# Nanobody mutations against an anti-sigma factor antagonist

The target was an anti-sigma factor antagonist from Pseudonocardiaceae: MTDGNEPPTTRISDSPGSSTVHVELVSNDEGRITLCGEIDHGVAPQLDDALDQLLAEGADRLVVDFQRLSFFDSACISALVRAHARVTERGGTVKLVNVDQYAHRVLQISGLLPLFDIEPET

The starting nanobody was: EVQLVESGGGLVQPGRSLTLSCAASGFTVELYFMGWYRQAPGKQRELVAAIVRIFPANADSVKGRFTISRDNAKNSIYLQMNSLRPEDTALYYCAAQEAGPSRRHYWGQGTQVTVSS

Backbone model:
């Protein structure tokens, strides 16, 4: 699917050198943001851009998918704080899915666990 | 019994600075999600900056110019606003959100910042 019905966002990559954020509108009110690779200062703005796009399209139930996330730092944490603030102010929700033991510990230490609905990795 | 009281707004010239303050009572600011939001005439309310624990987060429009901080001893948060521009003119609100299923928001009354020559 190189053309046509593909979501209007960056292709997900499996390599550390291809860190990116993928965005998809799942339904009229639900959006999905997939974090791929290392989300640091250089990549974290893409999370803000994805959120801008989803909010502009009317999504108010957001899912952030950690399945392909290999590393994140304080820039990504700040982007997640911004996402929470922007979405919940409008009455929406942000759910984090596929959160592994490493990511869960980082979120816990950062004080973010109470802000989100968390679905751990099975 | 939860109260948020903003202060420090006013009329300033472009390029100048202001510090907004938000004094909280009825809860401990250290334990809550805290934020500054603003609403310009005819626009939706938008995030300016937020803080949880030690992690501040600024909106892109104010990065490098505004800094949120927290003083646990005074149970207060602050917004240091530098290099003010006319587009920063807005009513600025302090907000707090309790943890848990309700995620209830508490809002202050707002303090006006006007940046004009």
């Amino acid at each position: 699917m190189t053309d046509g019905n593909e979501p209007p966002t960056t292709r997900i990559s499996d390599s550390p050198g291809s860190s990116t954020v993928h965005v998809e509108l799942v339904s009229n009110d639900e959006g999905r943001i997939t974090l791929c690779g290392e989300i640091d200062h250089g990549v974290a703005p893409q999370l803000d851009d994805a959120l801008d796009q989803l909010l502009a399209e009317g999504a108010d139930r957001l899912v952030v998918d950690f399945q392909r996330l290999s590393f994140f730092d304080s820039a990504c944490i700040s982007a997640l704080v911004r996402a929470h603030a922007r979405v919940t102010e409008r009455g929406g929700t942000v759910k984090l899915v596929n959160v592994d033991q490493y990511a869960h510990r980082v979120l816990q230490i950062s004080g973010l666990l109470p802000l989100f609905d968390i679905e751990p990795e099975t | 019994e939860v109260q948020l009281v903003e202060s420090g707004g006013g009329l300033v010239q472009p390029g100048r600075s202001l510090t907004l303050s938000c004094a909280a009572s009825g809860f401990t600011v250290e334990l809550y999600f805290m934020g500054w939001y603003r609403q310009a005439p005819g626009k939706q309310r938008e995030l300016v900056a937020a803080i949880v624990r030690i992690f501040p987060a600024n909106a892109d429009s104010v990065k490098g110019r505004f800094t949120i901080s927290r003083d646990n001893a005074k149970n207060s948060i602050y917004l240091q606003m530098n290099s003010l521009r006319p587009e920063d003119t807005a009513l600025y609100y302090c907000a707090a959100q309790e943890a848990g299923p309700s995620r209830r928001h508490y809002w202050g009354q707002g303090t006006q910042v006007t940046v004009s020559s």

Both chains are numbered sequentially, without an antibody numbering scheme. The site centered on a helical stretch of the target from S74 to R90, with nonpolar I77, V81 and A85 and acidic E89. Beside it lay a second target segment, S110 to D117, which included L112, P114 and L115. The nanobody met this surface with its three CDR loops and part of its framework.

All structures and changes in binding described here were computed rather than measured. Each mutant was built on, and compared with, the best design so far, called the template.

## 1. P56T

P56T, in CDR2, reduced predicted binding. The proline's backbone had hydrogen-bonded to target S78, but the threonine mutant could not be placed reliably on the target. Proline's rigid, nonpolar ring may have helped shape the loop.

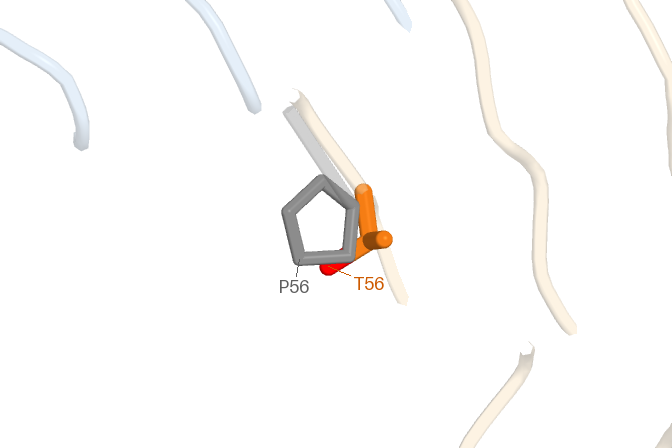
P56T, with the old side chain gray and the new one orange; target residues, blue in close-ups, are too distant to appear here. These views use one predicted model apiece and draw its polar contacts as dashes; the description keeps to bonds found in a majority of the models.

## 2. P56N

Predicted binding was also reduced by P56N. The complex was again too uncertain to show what became of the bond to target S78. Both results suggested that small polar side chains suited this position poorly.

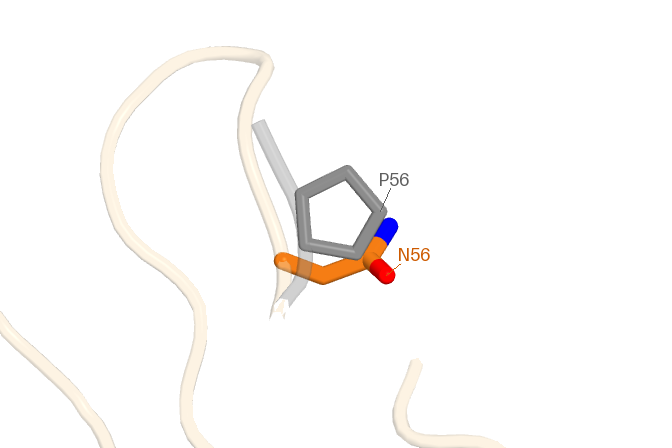
P56N, with no target residue near enough to draw.

## 3. A99M

A99M, in CDR3, greatly improved predicted binding and became the template. Alanine had only grazed target P114, whereas methionine packed against both P114 and L115. Its long, flexible side chain probably covered nonpolar surface that a methyl group could not reach. Elsewhere, binder F33 gained contact with target V81, and binder V52 and F55 with target L112.

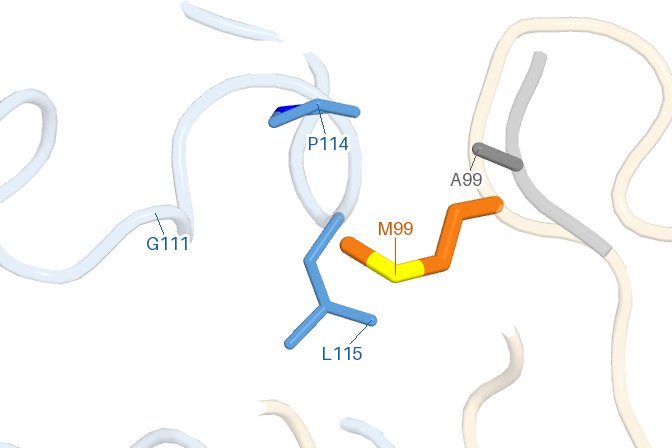
A99M beside target G111, P114 and L115.

## 4. R53L+R103N

Together, R53L+R103N sharply reduced predicted binding. In the template, R53 of CDR2 rested on target G111, and R103 of CDR3 hydrogen-bonded to the backbone of target P114 and L115. With both arginines gone, no dependable binding arrangement emerged, and this mutant alone could not apportion the loss.

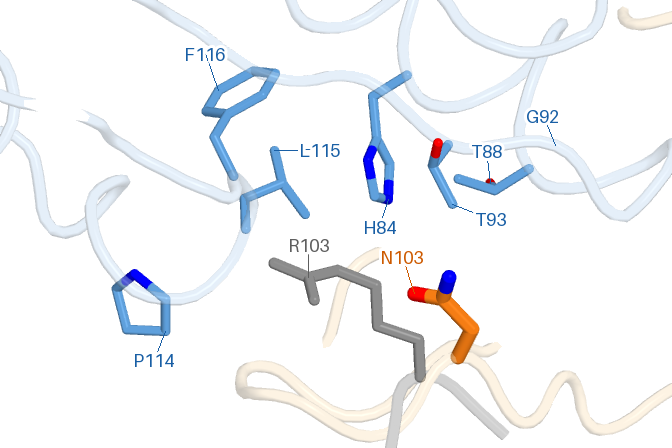
R103N in the double mutant, with target H84, T88, G92, T93, P114, L115 and F116.

## 5. R103N

On its own, R103N greatly reduced predicted binding. Asparagine contacted target G91 and hydrogen-bonded to its backbone, replacing the arginine's bonds to target P114 and L115. The shorter, neutral side chain found a partner, but apparently a much less useful one.

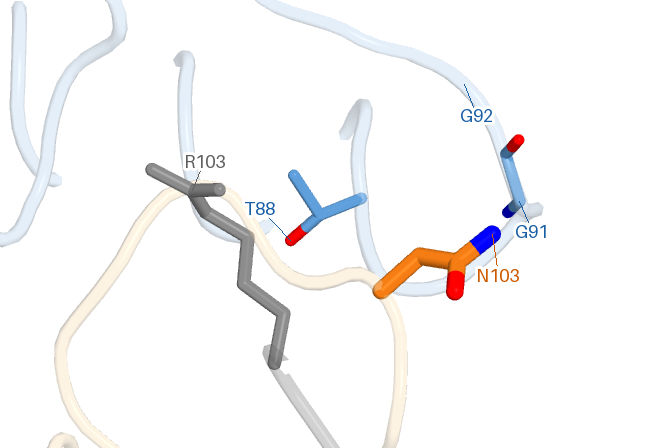
R103N near target T88, G91 and G92, with the old binder overlaid on the new pose.

## 6. R53Y

With R53Y, predicted binding was strongly reduced. Tyrosine lay against target G111 just as arginine had, but binder V52 and F55 both lost contact with target L112. The stiff ring may have disturbed its neighbors' packing, and losing the positive charge could also have mattered.

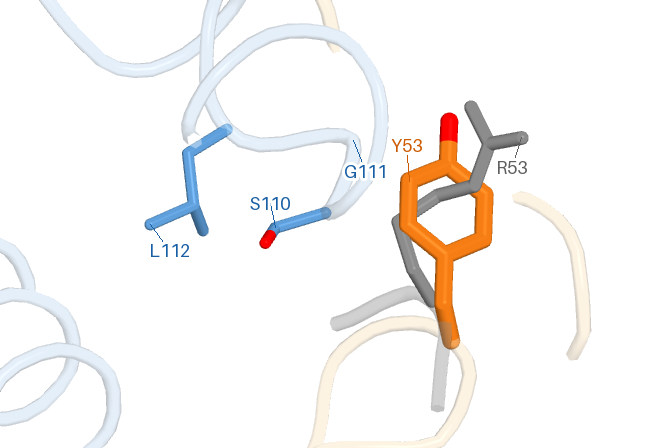
R53Y beside target S110, G111 and L112.

## 7. I54Q+P56L

The CDR2 pair I54Q+P56L improved predicted binding, and both mutations joined the template. Binder I54 had made no consistent target contact, while Q54 just brushed target S110. Binder L56 kept the backbone hydrogen bond to target S78, so that bond did not require proline. Binder F55 gained contact with target S74, although binder A57 left target S78 and binder Q97 lost a hydrogen bond to target T88.

Leucine may have preserved a nonpolar character that threonine and asparagine lacked, but neither mutation was tested alone, so neither could take the credit.

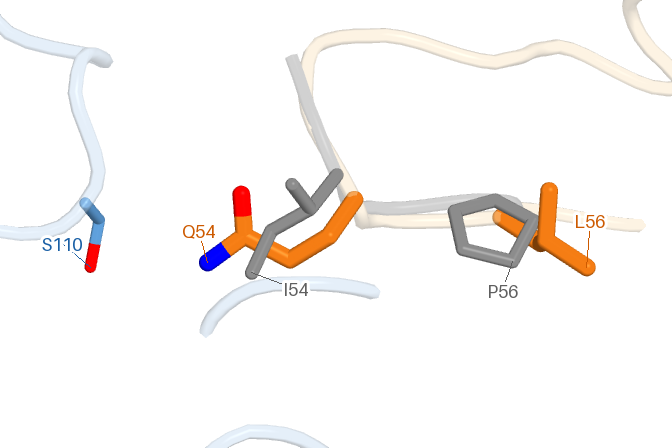
I54Q+P56L with target S110.

## 8. F33L

Predicted binding improved with F33L, in CDR1, and the mutation was carried forward. Phenylalanine had touched target V81, H84, A85 and L115, while leucine kept only A85 and L115. Binder Q97 regained its hydrogen bond to target T88, but binder Y37 and R103 lost theirs to the backbone of target A85 and P114, respectively. These contacts did not readily explain the gain, though a smaller side chain may have fitted more comfortably against the helix.

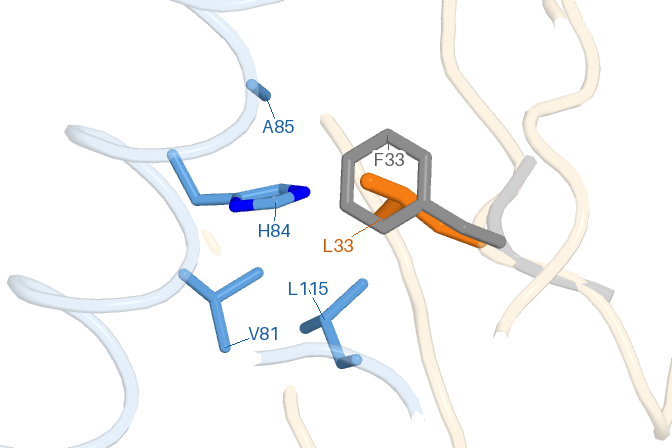
F33L among target V81, H84, A85 and L115.

## 9. L33I

L33I reduced predicted binding by a wide margin. Isoleucine retained target L115 but lost A85, and binder M99 also came away from target L115. Isoleucine matches leucine in size but branches closer to the backbone, so shape was the likely problem.

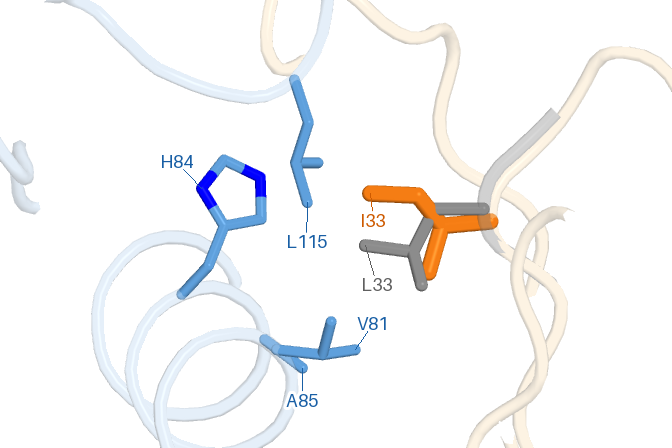
L33I among target V81, H84, A85 and L115.

## 10. R53E

The charge reversal R53E greatly reduced predicted binding. Arginine had by now been lying against both G111 and L112 of the target, while the glutamate mutant had no trustworthy placement. A shorter, acidic side chain was plausibly a poor match for a target that was itself acidic overall.

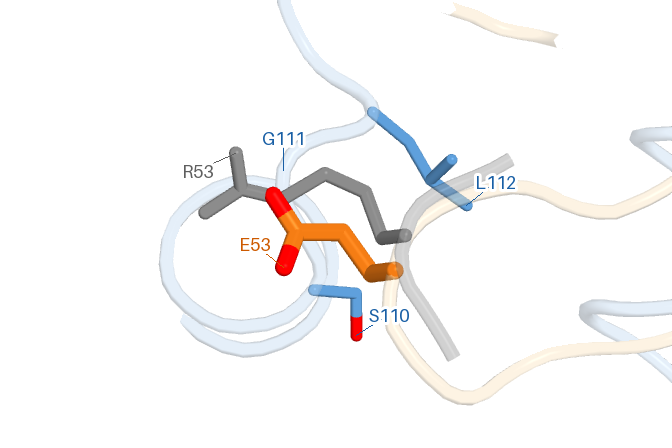
R53E with target S110, G111 and L112.

## 11. F55M

F55M, in CDR2, left predicted binding reduced. The ring had contacted target S74, I77, S110 and L112. Methionine kept the first two but exchanged the others for target S78, which binder A57 also regained. The broad ring seemed better at bridging the site's two segments.

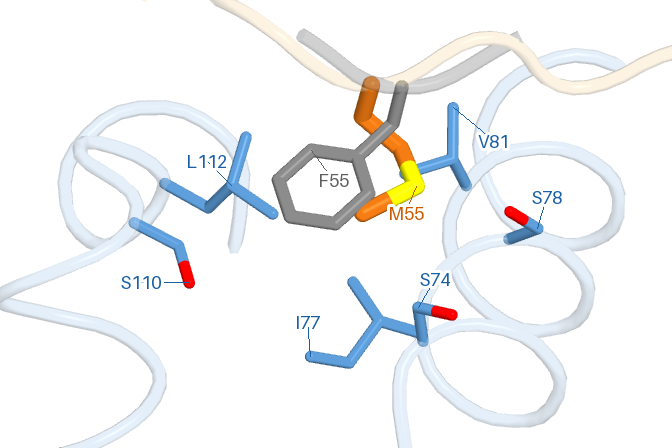
F55M with target S74, I77, S78, V81, S110 and L112.

## 12. R103V

Predicted binding was reduced by R103V. In this template, arginine hydrogen-bonded to the backbone of target L115 and F116 and lay against D117. Valine, whose side chain cannot form hydrogen bonds, touched target T88 instead, which probably compensated poorly. Binder A57 gained target S78, while binder L33 lost target A85.

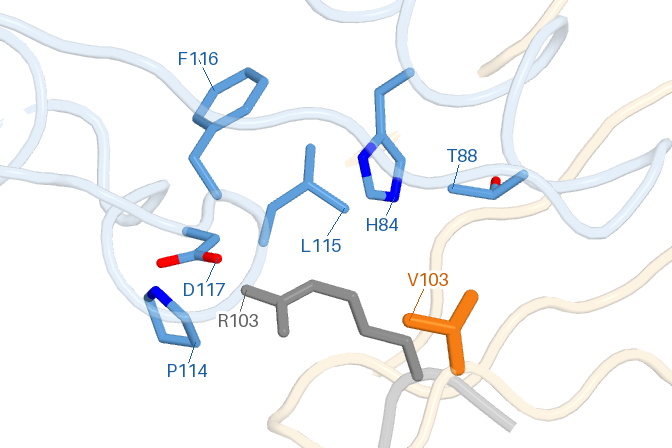
R103V with target H84, T88, P114, L115, F116 and D117.

## 13. H105L

H105L, in CDR3, left predicted binding essentially unchanged, and the template kept its histidine. The side chain's contact moved from target T88 to E89, and binder L33 lost target A85. Histidine's particular chemistry appeared dispensable here.

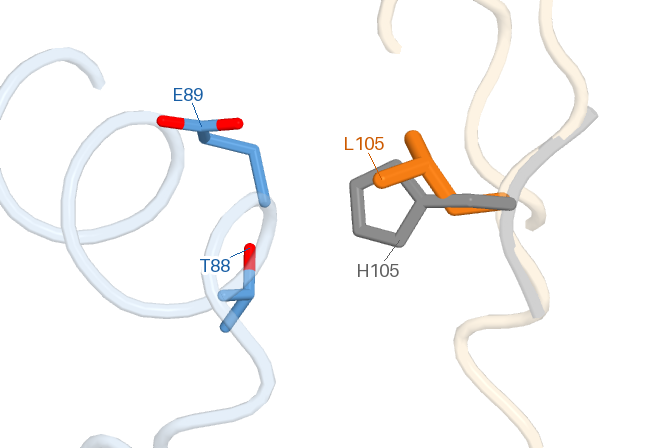
H105L beside target T88 and E89.

## 14. M99E

M99E brought a large reduction in predicted binding. Glutamate still reached target P114 but no longer L115, and binder R53 lost target L112. Taken with the alanine comparison, this suggested that the position needed both reach and nonpolar character, since a carboxylate is costly to pull out of water.

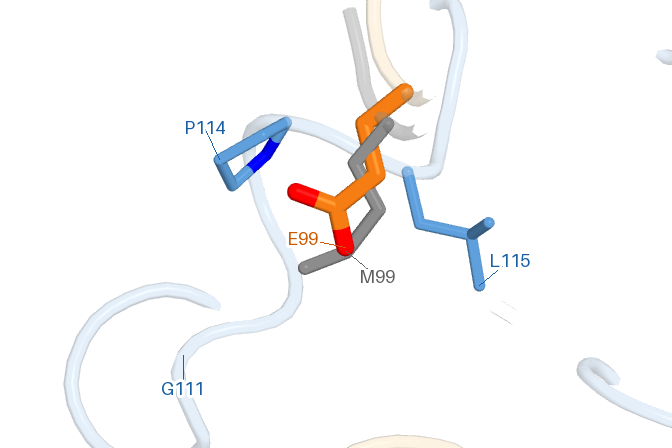
M99E beside target G111, P114 and L115.

## 15. H105R

With H105R, predicted binding was reduced. Where histidine had simply rested on target T88, arginine hydrogen-bonded to it and also touched target E89. The added contacts did not account for the result, a reminder that a new hydrogen bond need not be a net gain.

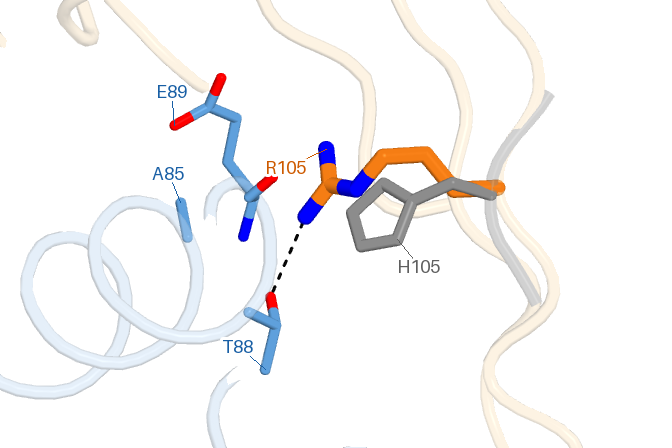
H105R beside target A85, T88 and E89.

## 16. R103L

R103L sharply reduced predicted binding. The arginine's bonds to the backbone of target L115 and F116 disappeared, along with its contact with D117. The nanobody shifted position, leaving leucine only skimming the target's R105. As with asparagine and valine, losing a long hydrogen-bond donor seemed to remove an anchor.

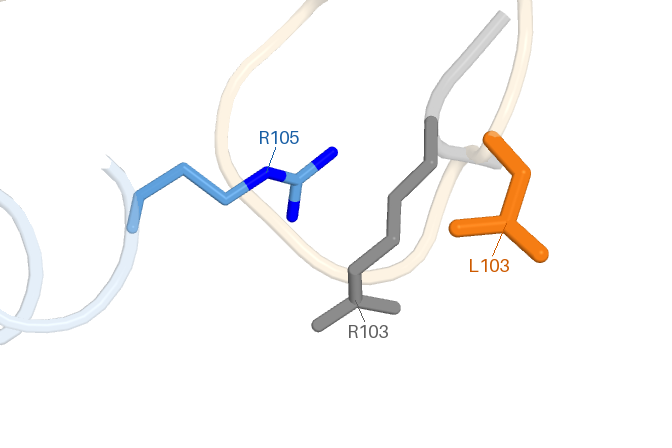
R103L near target R105, with the old binder overlaid on the new pose.

## 17. F55R

Predicted binding was greatly reduced by F55R. Phenylalanine had spanned target S74, I77, S110 and L112, but the arginine mutant's placement was too uncertain to assign contacts. A charge was probably harder to accommodate beside target I77 and L112 than nonpolar methionine had been.

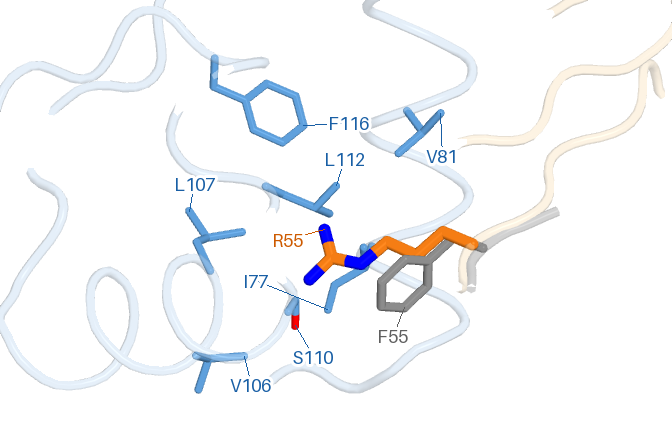
F55R overlaid on the template's pose, with target I77, V81, V106, L107, S110, L112 and F116.

## The final template and what the predictions favored

The best design carried F33L+I54Q+P56L+A99M. Its interface was modelled with confidence, and its predicted binding was greatly improved over the start.

Its sequence was: EVQLVESGGGLVQPGRSLTLSCAASGFTVELYLMGWYRQAPGKQRELVAAIVRQFLANADSVKGRFTISRDNAKNSIYLQMNSLRPEDTALYYCAAQEMGPSRRHYWGQGTQVTVSS

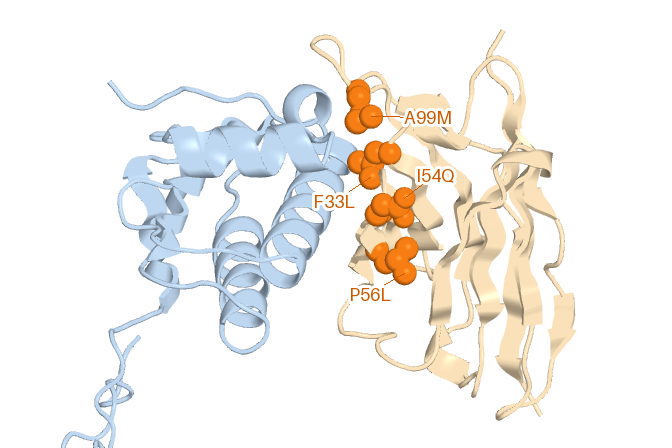
The final complex, with the target pale blue, the binder pale orange and the side chains that differ from the start as orange spheres.

The predictions favored well-fitted nonpolar side chains across both segments of the site. Binder position 99 did best with methionine on target P114 and L115, position 33 with leucine between target A85 and L115, and position 55 with phenylalanine linking target I77 to L112. Binder Q54 and L56 were favored as a pair.

Two binder arginines outperformed every replacement tried: R53 against target G111 and L112, and R103 bonding to the backbone of target L115 and F116. Around them, binder Q97 hydrogen-bonded to target H84 and T88, framework L47 lay along the helix, and framework Y37, R45 and W107 surrounded target E89, with R45 forming a salt bridge. These supporting positions were never varied.

The predictions argued against glutamate at binder position 99, arginine at 55 or 105, isoleucine at 33, and small polar residues at 56. Overall, they favored a binder that covered the target's nonpolar patches with matching shapes and kept a long hydrogen-bond donor reaching its exposed backbone.